# Shaping a nanobody against a DUF2203 domain-containing protein

A proline, set in a loop between a glycine and a tryptophan, is the landmark of this site on a bacterial DUF2203 domain-containing protein. Beside it lies a helical surface of mixed charged and nonpolar residues.

Target sequence: MPRLSKRTFSYDEAISLFPHVRDLTRAAVQQIETLVHTLESRGELETRRQELEEAQERIFRAWAQRVQALGAEVKGPWLVDWDSGDGYYCWRFPEEALAFFHSYEDGFAGRLPIN

Starting nanobody: EVQLVESGGGLVQPGGSLRLSCAASGFTVKSHIMAWFRQAPGKEREGVSGIFSLANYTYYADSVKGRFTISSDNAKNTVYLQMNSLRPEDTAVYYCARSLIIRPGGLDPEQYDYWGKGTLVTVSS

Computed backbone of the complex, before any changes:
């Protein structure tokens, strides 16, 4: 059974959801960075590496689930696409705005600014 | 203790193929961004390809896209680089690298905190 298709979005619909996705993503990234910095400052980075690995995976998966629950698609760390029906509105942390679009074929590397 | 051990380099003719392996220990490759970089004599180290298997995310430098394929075997804790249609300009020492913090799409060597010793690939007729 193929994965169920996600909702499609107009640009205005994607824009209305974007601040929430941006905030979720900033929070996830900050959680990981804070944990790494805390372990580094204590000299525990290697001795507690398994804990770090499990936390990073848990934080990433929880973030991905929240983004997917809004109907957007996770295409990588920290890359979110909104399916428009003929391509993707495309955002990657830490970009400040939802400002790029690419065809289904071109992918992230071929994305162009939205006017 | 973190270790990254590359293997599979060698001498190959133009148009040939090689498969590089990066055996990792001391951490789980599945939970990290893993990458291949290369450095030719007299040049700066440049990113070749990367993988984040949790998201099924792979990326490639433009110069190798379509010719090289990165993959992982998480059960063996090993990352591979399949290099096809090799050209003389692919001659370099190839390094496996790990990023501890999950960061977007990095071909920037500053984003990587652990590096293997490298394996030499020579493409020559």

All structures and binding effects here are computed rather than measured, and may be mistaken. Residues are numbered sequentially along each chain, not by an antibody scheme. Each step alters the best design so far and is compared with it. Residues belong to the nanobody unless identified as the target's.

## Arginine in place of Phe52

Arginine in place of Phe52 is predicted to be very damaging. In CDR2, the phenylalanine rests against target Phe60 and Pro77, whereas the variant cannot be placed reliably on the target. A charged group probably suits these two nonpolar rings poorly.

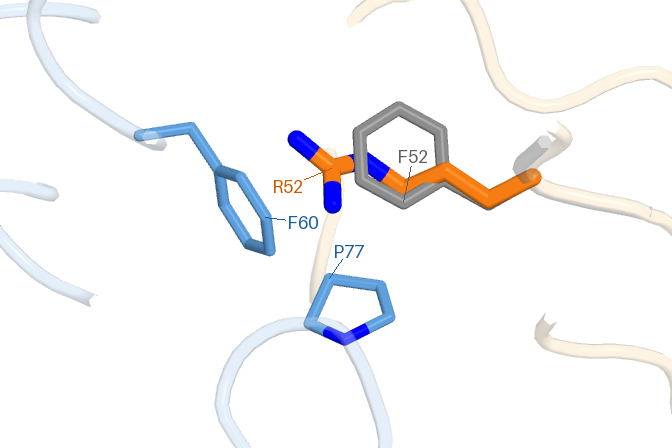
Arginine in place of Phe52, overlaid on the earlier pose near target Phe60 and Pro77, with the old side chain gray, the new one orange and target residues blue. Here and below, any dashes link polar atoms that lie close in one sampled model; some don't hold up in repeat predictions, and the text doesn't count them.

## Tyrosine in place of Phe27, arginine in place of Gly105

Together, these substitutions leave predicted affinity about the same, and neither is kept. Phe27 in CDR1 lies against target Arg49, which tyrosine only grazes. In CDR3, Arg105 brings a like charge near target Arg92, while Arg103 gains a salt bridge to target Glu40. Gains and costs may cancel.

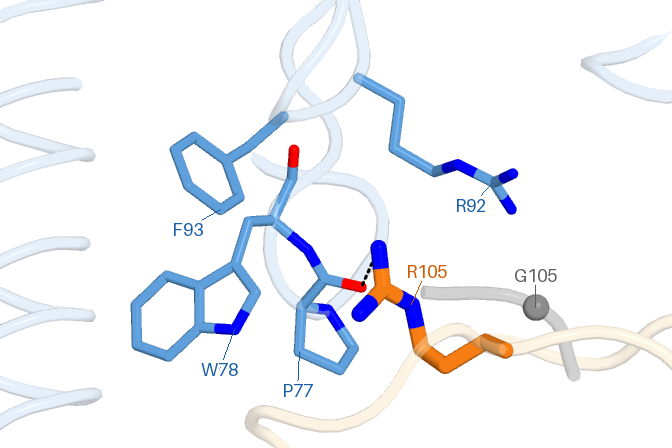
Arginine in place of Gly105, with target Pro77, Trp78, Arg92 and Phe93.

## Threonine in place of Ala55

Threonine in place of Ala55 is expected to help greatly and is carried forward. It keeps alanine's contact with target Phe60 and also reaches target Gly76, while Pro104 gains a backbone hydrogen bond to target Arg92. The small branched side chain plausibly fills space beside the glycine that alanine leaves empty.

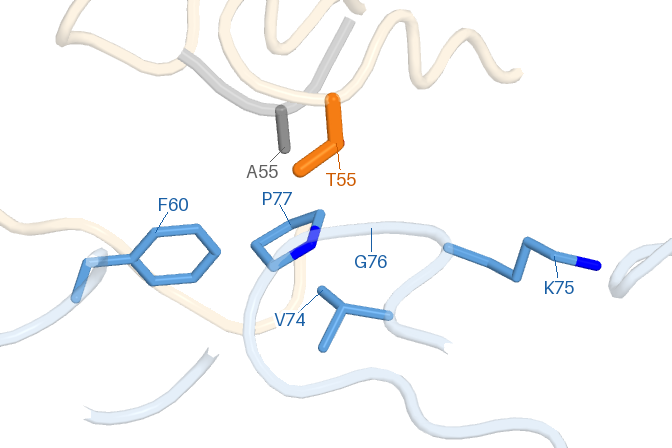
Threonine in place of Ala55, with target Phe60, Gly76 and Pro77.

## Arginine in place of Phe52, alongside Thr55

With Thr55 present, arginine in place of Phe52 is computed to be strongly unfavorable. Ring packing against target Phe60 and Pro77 again gives way to an uncertain binding mode, so the threonine does not compensate.

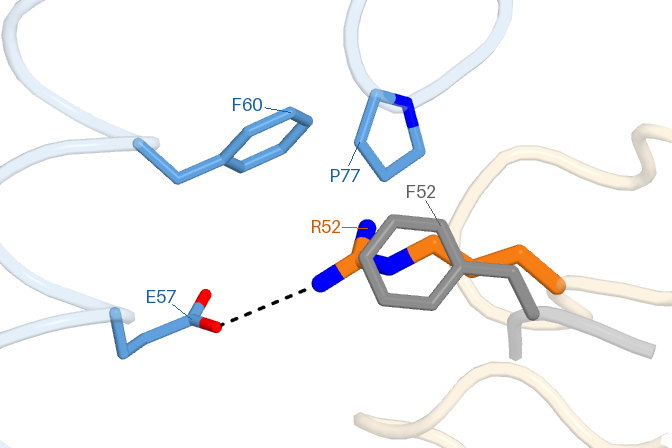
Arginine in place of Phe52, with target Glu57, Phe60 and Pro77.

## Tryptophan in place of Phe27, methionine in place of Phe52, phenylalanine in place of Leu54

The predicted effect of this step is strongly negative. Beforehand, Phe27 brushes target Glu53, Phe52 meets target Phe60 and Pro77, and Leu54 touches target Glu57. Afterwards, no dependable complex emerges. Losing the ring at position 52 is a plausible cause, though it is not isolated.

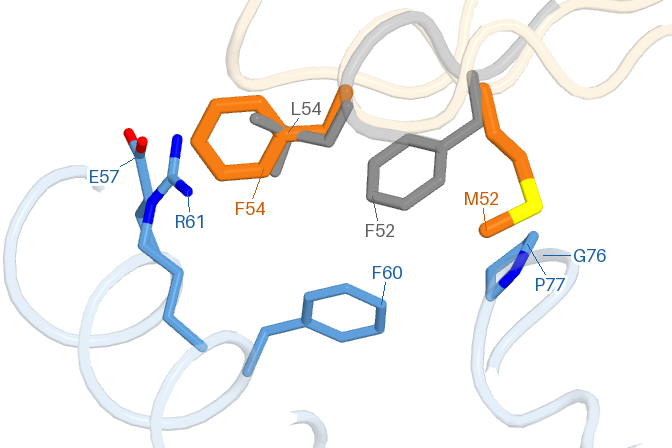
Phenylalanine in place of Leu54 and methionine in place of Phe52, overlaid on the earlier pose near target Glu57, Phe60 and Pro77.

## Phenylalanine in place of Tyr57, serine in place of Gly106

Predicted affinity is higher with this pair, and both are retained. Without its hydroxyl, residue 57 gives up a hydrogen bond to target Arg92, but it still covers target Gly76, Pro77 and Leu79 and adds target Phe108. These nonpolar surroundings may prefer a plain ring, although a few contacts elsewhere lapse. Position 106 makes no lasting contact in either form, yet could contribute through loop shape.

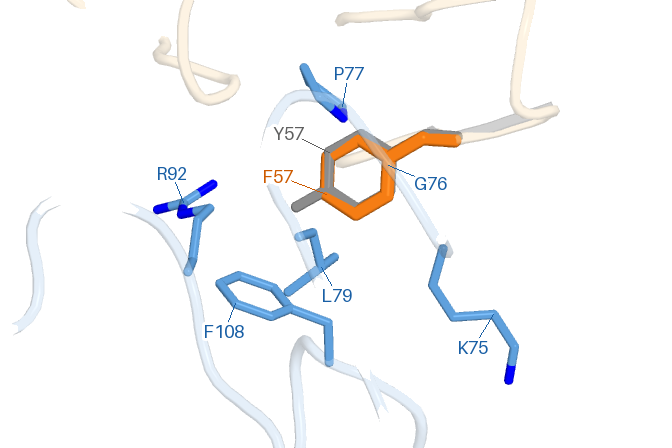
Phenylalanine in place of Tyr57, with target Pro77, Leu79, Arg92 and Phe108.

## Tryptophan in place of Phe27, phenylalanine in place of Leu54, isoleucine in place of Leu100

This combination is predicted to be tolerated, without gain, and is not adopted. Trp27 settles against target Arg49 and Glu53, Phe54 preserves contact with target Phe60 and Arg61, and Ile100 still meets target Leu45 and Leu52. Thr55 trades its packing for a hydrogen bond to the backbone of target Lys75. The tolerance of Trp27 and Phe54 here points to Met52 as the earlier liability.

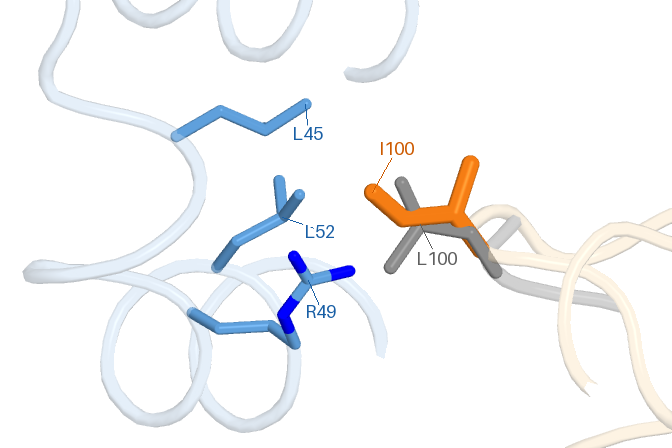
Isoleucine in place of Leu100, with target Leu45, Arg49 and Leu52.

## Arginine in place of Gly26, isoleucine in place of Leu54

The pair is computed to be neutral, so the best design so far stands. Arg26 forms a backbone hydrogen bond to target Arg49, and Ile54 keeps target Phe60 while exchanging target Arg61 for Glu57. Arg98 loses its salt bridge with target Glu53, perhaps offsetting any benefit.

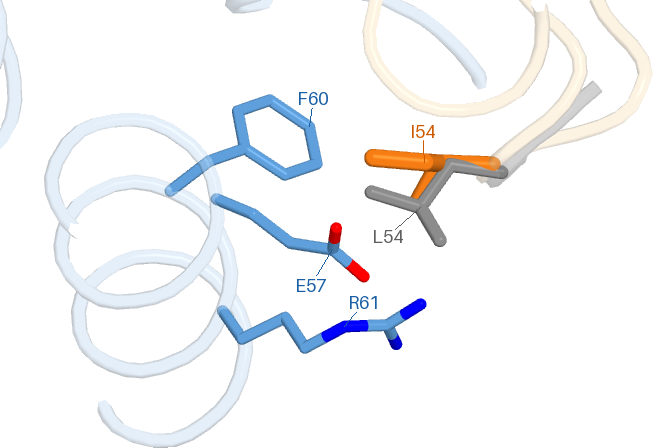
Isoleucine in place of Leu54, with target Glu57, Phe60 and Arg61.

## Proline in place of Leu54, alanine in place of Thr55

These substitutions are expected to hurt badly. The original residues together cover target Phe60, Arg61 and Gly76, while the variant has no credible placement. Alanine undoes the earlier gain, and proline may additionally distort the CDR2 backbone.

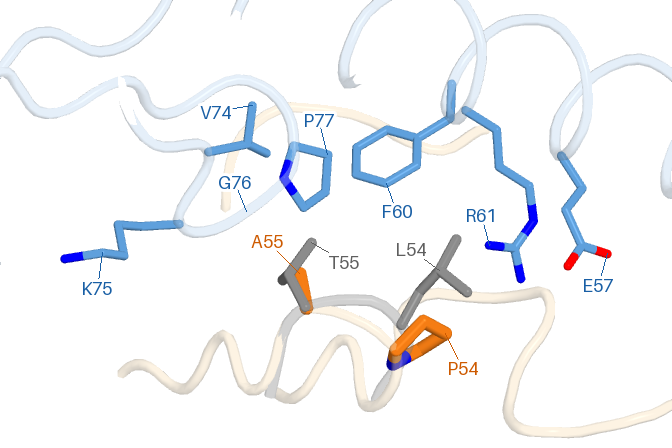
Alanine in place of Thr55 and proline in place of Leu54, with target Phe60, Arg61 and Gly76.

## Methionine in place of Leu54

Methionine in place of Leu54 has essentially no predicted effect, and leucine stays. The flexible chain still touches target Phe60, now with target Glu57 instead of Arg61. This position seems to accept several nonpolar shapes.

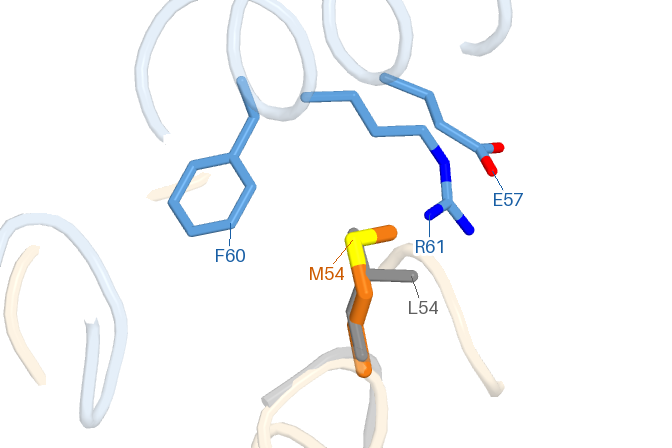
Methionine in place of Leu54, with target Glu57, Phe60 and Arg61.

## Asparagine in place of Ser31, tyrosine in place of Phe52

Predicted affinity is far lower after this step. Residue 31 shifts from target Glu57 to Glu53. Tyr52 still meets target Phe60 and Pro77, but Ile33 loses that proline, and the Arg98 salt bridge moves from target Glu53 to Glu46. The added hydroxyl may disturb a close fit, though asparagine could share responsibility.

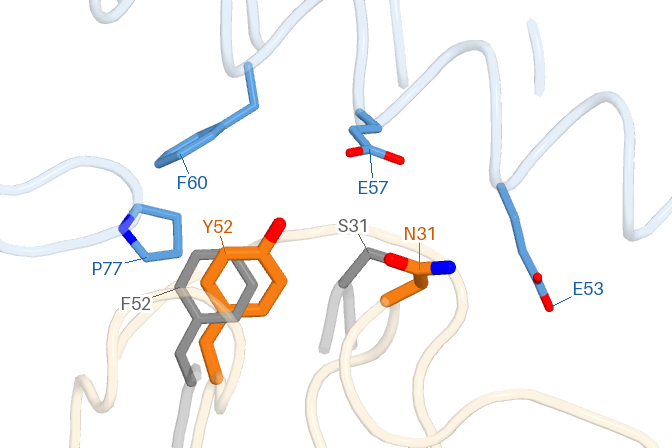
Tyrosine in place of Phe52 and asparagine in place of Ser31, with target Glu53, Glu57, Phe60 and Pro77.

## Lysine in place of Ile33, asparagine in place of Ile102, glutamine in place of Arg103

The three together are computed to be highly unfavorable, and the complex is no longer modelled with confidence. Ile33 ordinarily touches target Pro77, while Ile102 nestles among target Gln56, Phe60, Pro77 and Trp78. Making both polar probably matters more than changing Arg103, which only skims the target loop.

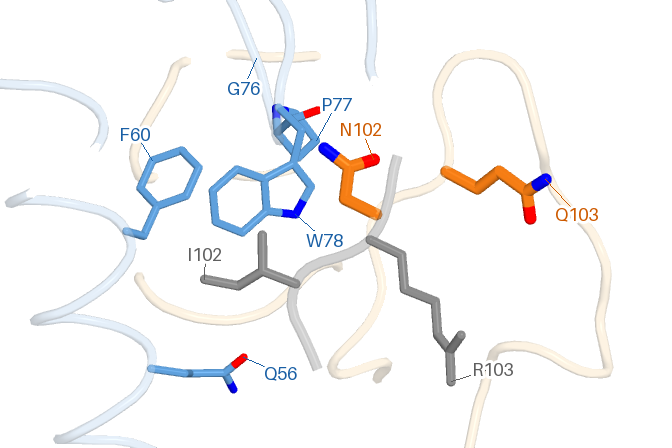
Asparagine in place of Ile102 and glutamine in place of Arg103, overlaid on the earlier pose near target Gln56, Phe60, Pro77 and Trp78.

## Leucine in place of Phe52, lysine in place of Arg103, tyrosine in place of Gly105

This set is predicted to be severely damaging. Leu52 reaches target Pro77 but no longer Phe60, and Thr55 and Phe57 lose target Gly76 and Phe108, respectively. Lys103 remains peripheral. New polar contacts, including a backbone hydrogen bond between Tyr105 and target Pro77, apparently cannot replace the CDR2 packing.

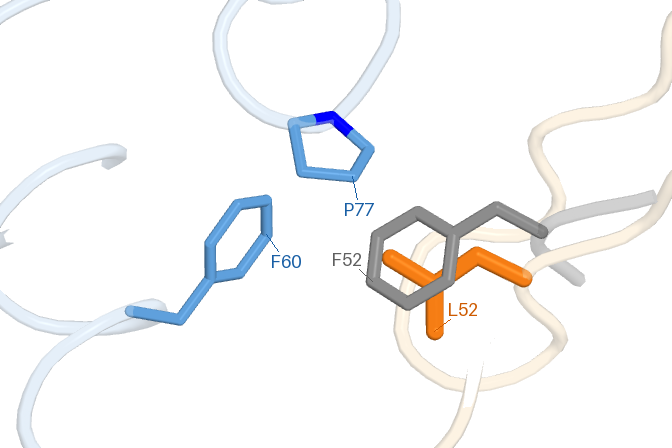
Leucine in place of Phe52, with target Phe60 and Pro77.

## Valine in place of Ser53

For valine in place of Ser53, the predicted effect is negative. Neither residue consistently touches the target, so the contacts do not explain the result.

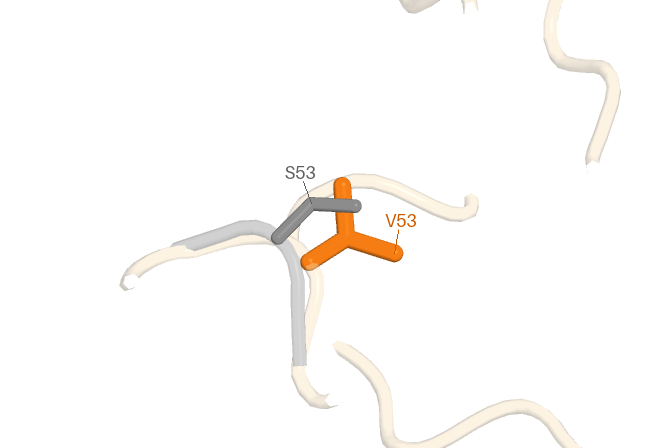
Valine in place of Ser53, with no target residue near enough to draw.

## Serine in place of Gly26, tyrosine in place of Phe52, isoleucine in place of Phe57

This step is expected to hurt considerably, and it leaves the nanobody's placement uncertain. Gly26 has only a glancing contact with target Arg49, but both phenylalanines lie against target Pro77. Altering the two rings at once may disrupt the fit around that loop.

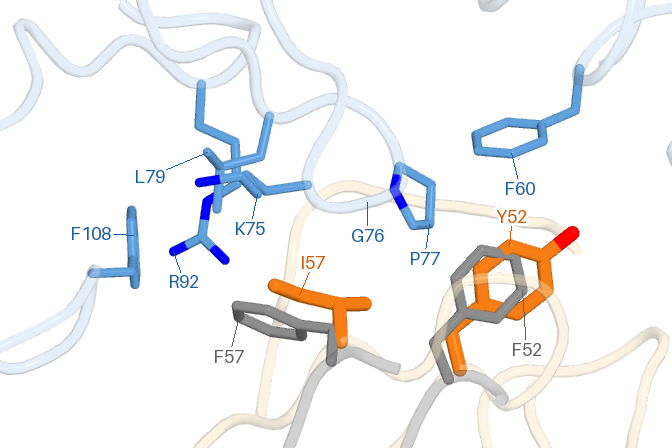
Isoleucine in place of Phe57 and tyrosine in place of Phe52, with target Phe60, Pro77, Leu79 and Phe108.

## Leucine in place of Thr55

Leucine in place of Thr55 lowers predicted affinity. It still contacts target Phe60 and Gly76, but Phe57 parts from target Phe108, and Arg98 loses its salt bridge to target Glu53. Since alanine also fares worse than threonine, the space appears to suit an intermediate size.

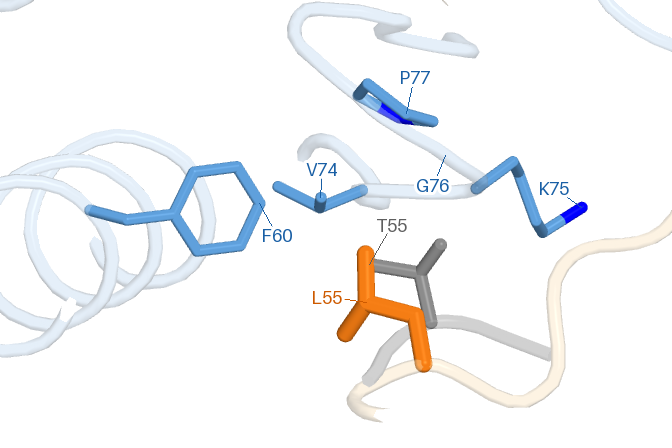
Leucine in place of Thr55, with target Phe60, Gly76 and Pro77.

## Phenylalanine in place of Thr28, tyrosine in place of Phe52, valine in place of Ile102

The predicted effect is large and negative. Phe28 gains contact with target Glu53, and Tyr52 retains target Phe60 and Pro77. Val102, however, lies against target Ile32 and Glu33, without isoleucine's former packing or its backbone hydrogen bonds to target Gln56 and Trp78. This displacement may be costly, although every variant containing Tyr52 has fared poorly.

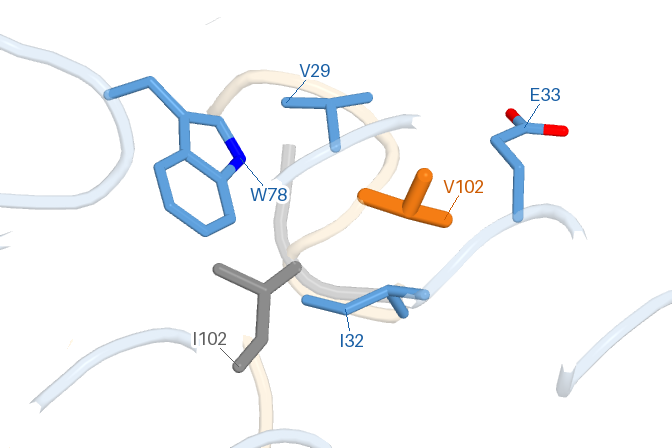
Valine in place of Ile102, with the old binder overlaid on the new pose near target Val29, Ile32, Glu33 and Trp78.

## Arginine in place of Ser31, methionine in place of Leu100, isoleucine in place of Arg103

These substitutions are computed to be very unfavorable. Arg31 gains a salt bridge to target Glu57, Met100 keeps target Leu45 but loses Leu52, and residue 103 stays marginal. Such modest contact changes do not readily account for so large a loss.

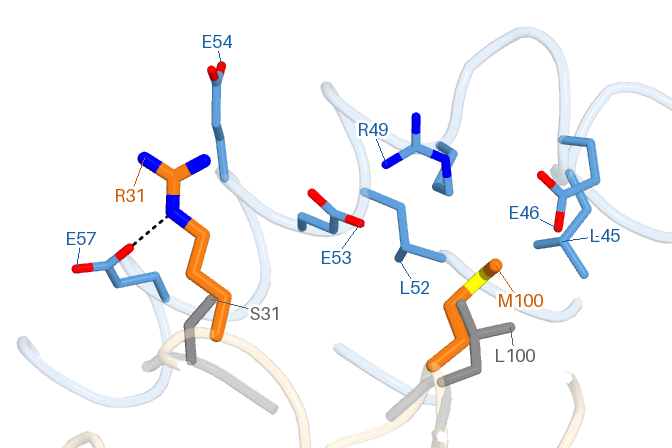
Methionine in place of Leu100 and arginine in place of Ser31, with target Leu45, Leu52 and Glu57.

## Serine in place of Lys30, serine in place of His32, methionine in place of Leu54

This combination is predicted to be advantageous and is kept. Ser30 removes a positive charge near target Arg61, and Ser32 gives up histidine's contact with target Glu53. Met54 spans target Glu57, Phe60 and Arg61, Leu100 adds target Arg49, and Tyr114 gains a hydrogen bond to target Glu46. Because methionine alone is neutral, the serines probably contribute, perhaps by relieving charge repulsion.

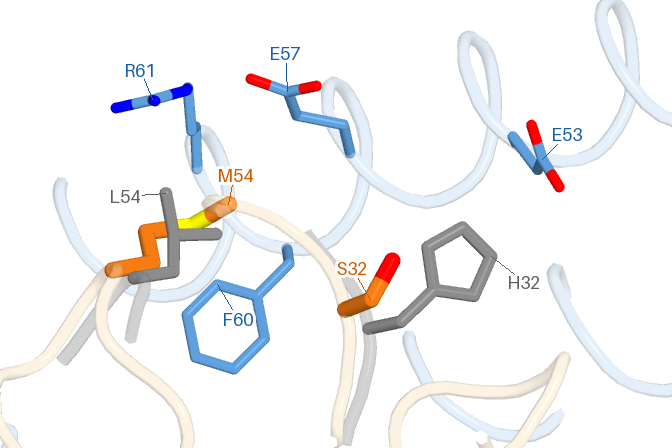
Methionine in place of Leu54 and serine in place of His32, with target Glu53, Glu57, Phe60 and Arg61.

## What the target favors

The last step yields the best design overall, carrying Ser30, Ser32, Met54, Thr55, Phe57 and Ser106. Its interface is confidently modelled, and its predicted affinity is far higher than at the start.

Final nanobody: EVQLVESGGGLVQPGGSLRLSCAASGFTVSSSIMAWFRQAPGKEREGVSGIFSMTNFTYYADSVKGRFTISSDNAKNTVYLQMNSLRPEDTAVYYCARSLIIRPGSLDPEQYDYWGKGTLVTVSS

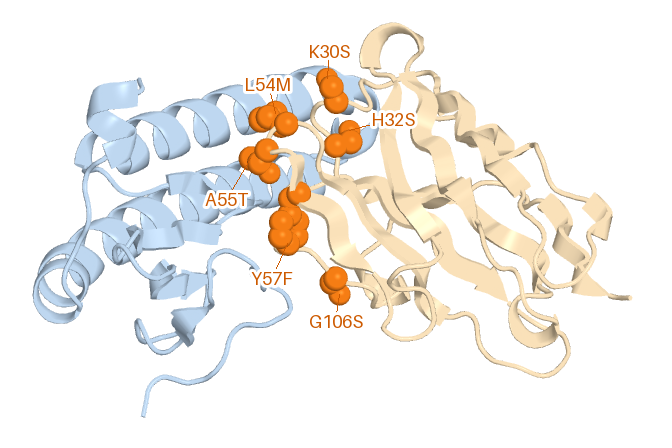
The final complex, with the target pale blue, the nanobody pale orange and side chains that differ from the start as orange spheres.

The predictions favor a close nonpolar fit around target Phe60, Pro77 and Trp78. Phe52 and Ile102 form its center, supported by Ile33 and by a plain aromatic ring at position 57. Position 55 does best with threonine, between alanine and leucine in size, whereas position 54 accepts several larger hydrophobic residues. Leucine or isoleucine at position 100 covers target Leu45 and Leu52, and the CDR3 backbone hydrogen-bonds to target Gln56, Trp78 and Arg92. Small, uncharged side chains appear to suit positions 30 to 32.

The predictions disfavor every variant that replaces Phe52, although only arginine is tested alone, and they also disfavor valine at position 53. Evidence from combined substitutions further argues against proline at position 54, polar residues at positions 33 and 102, and positive charge near target Arg61. Above all, they favor preserving the packing around the target's proline over adding salt bridges or hydrogen bonds at its expense.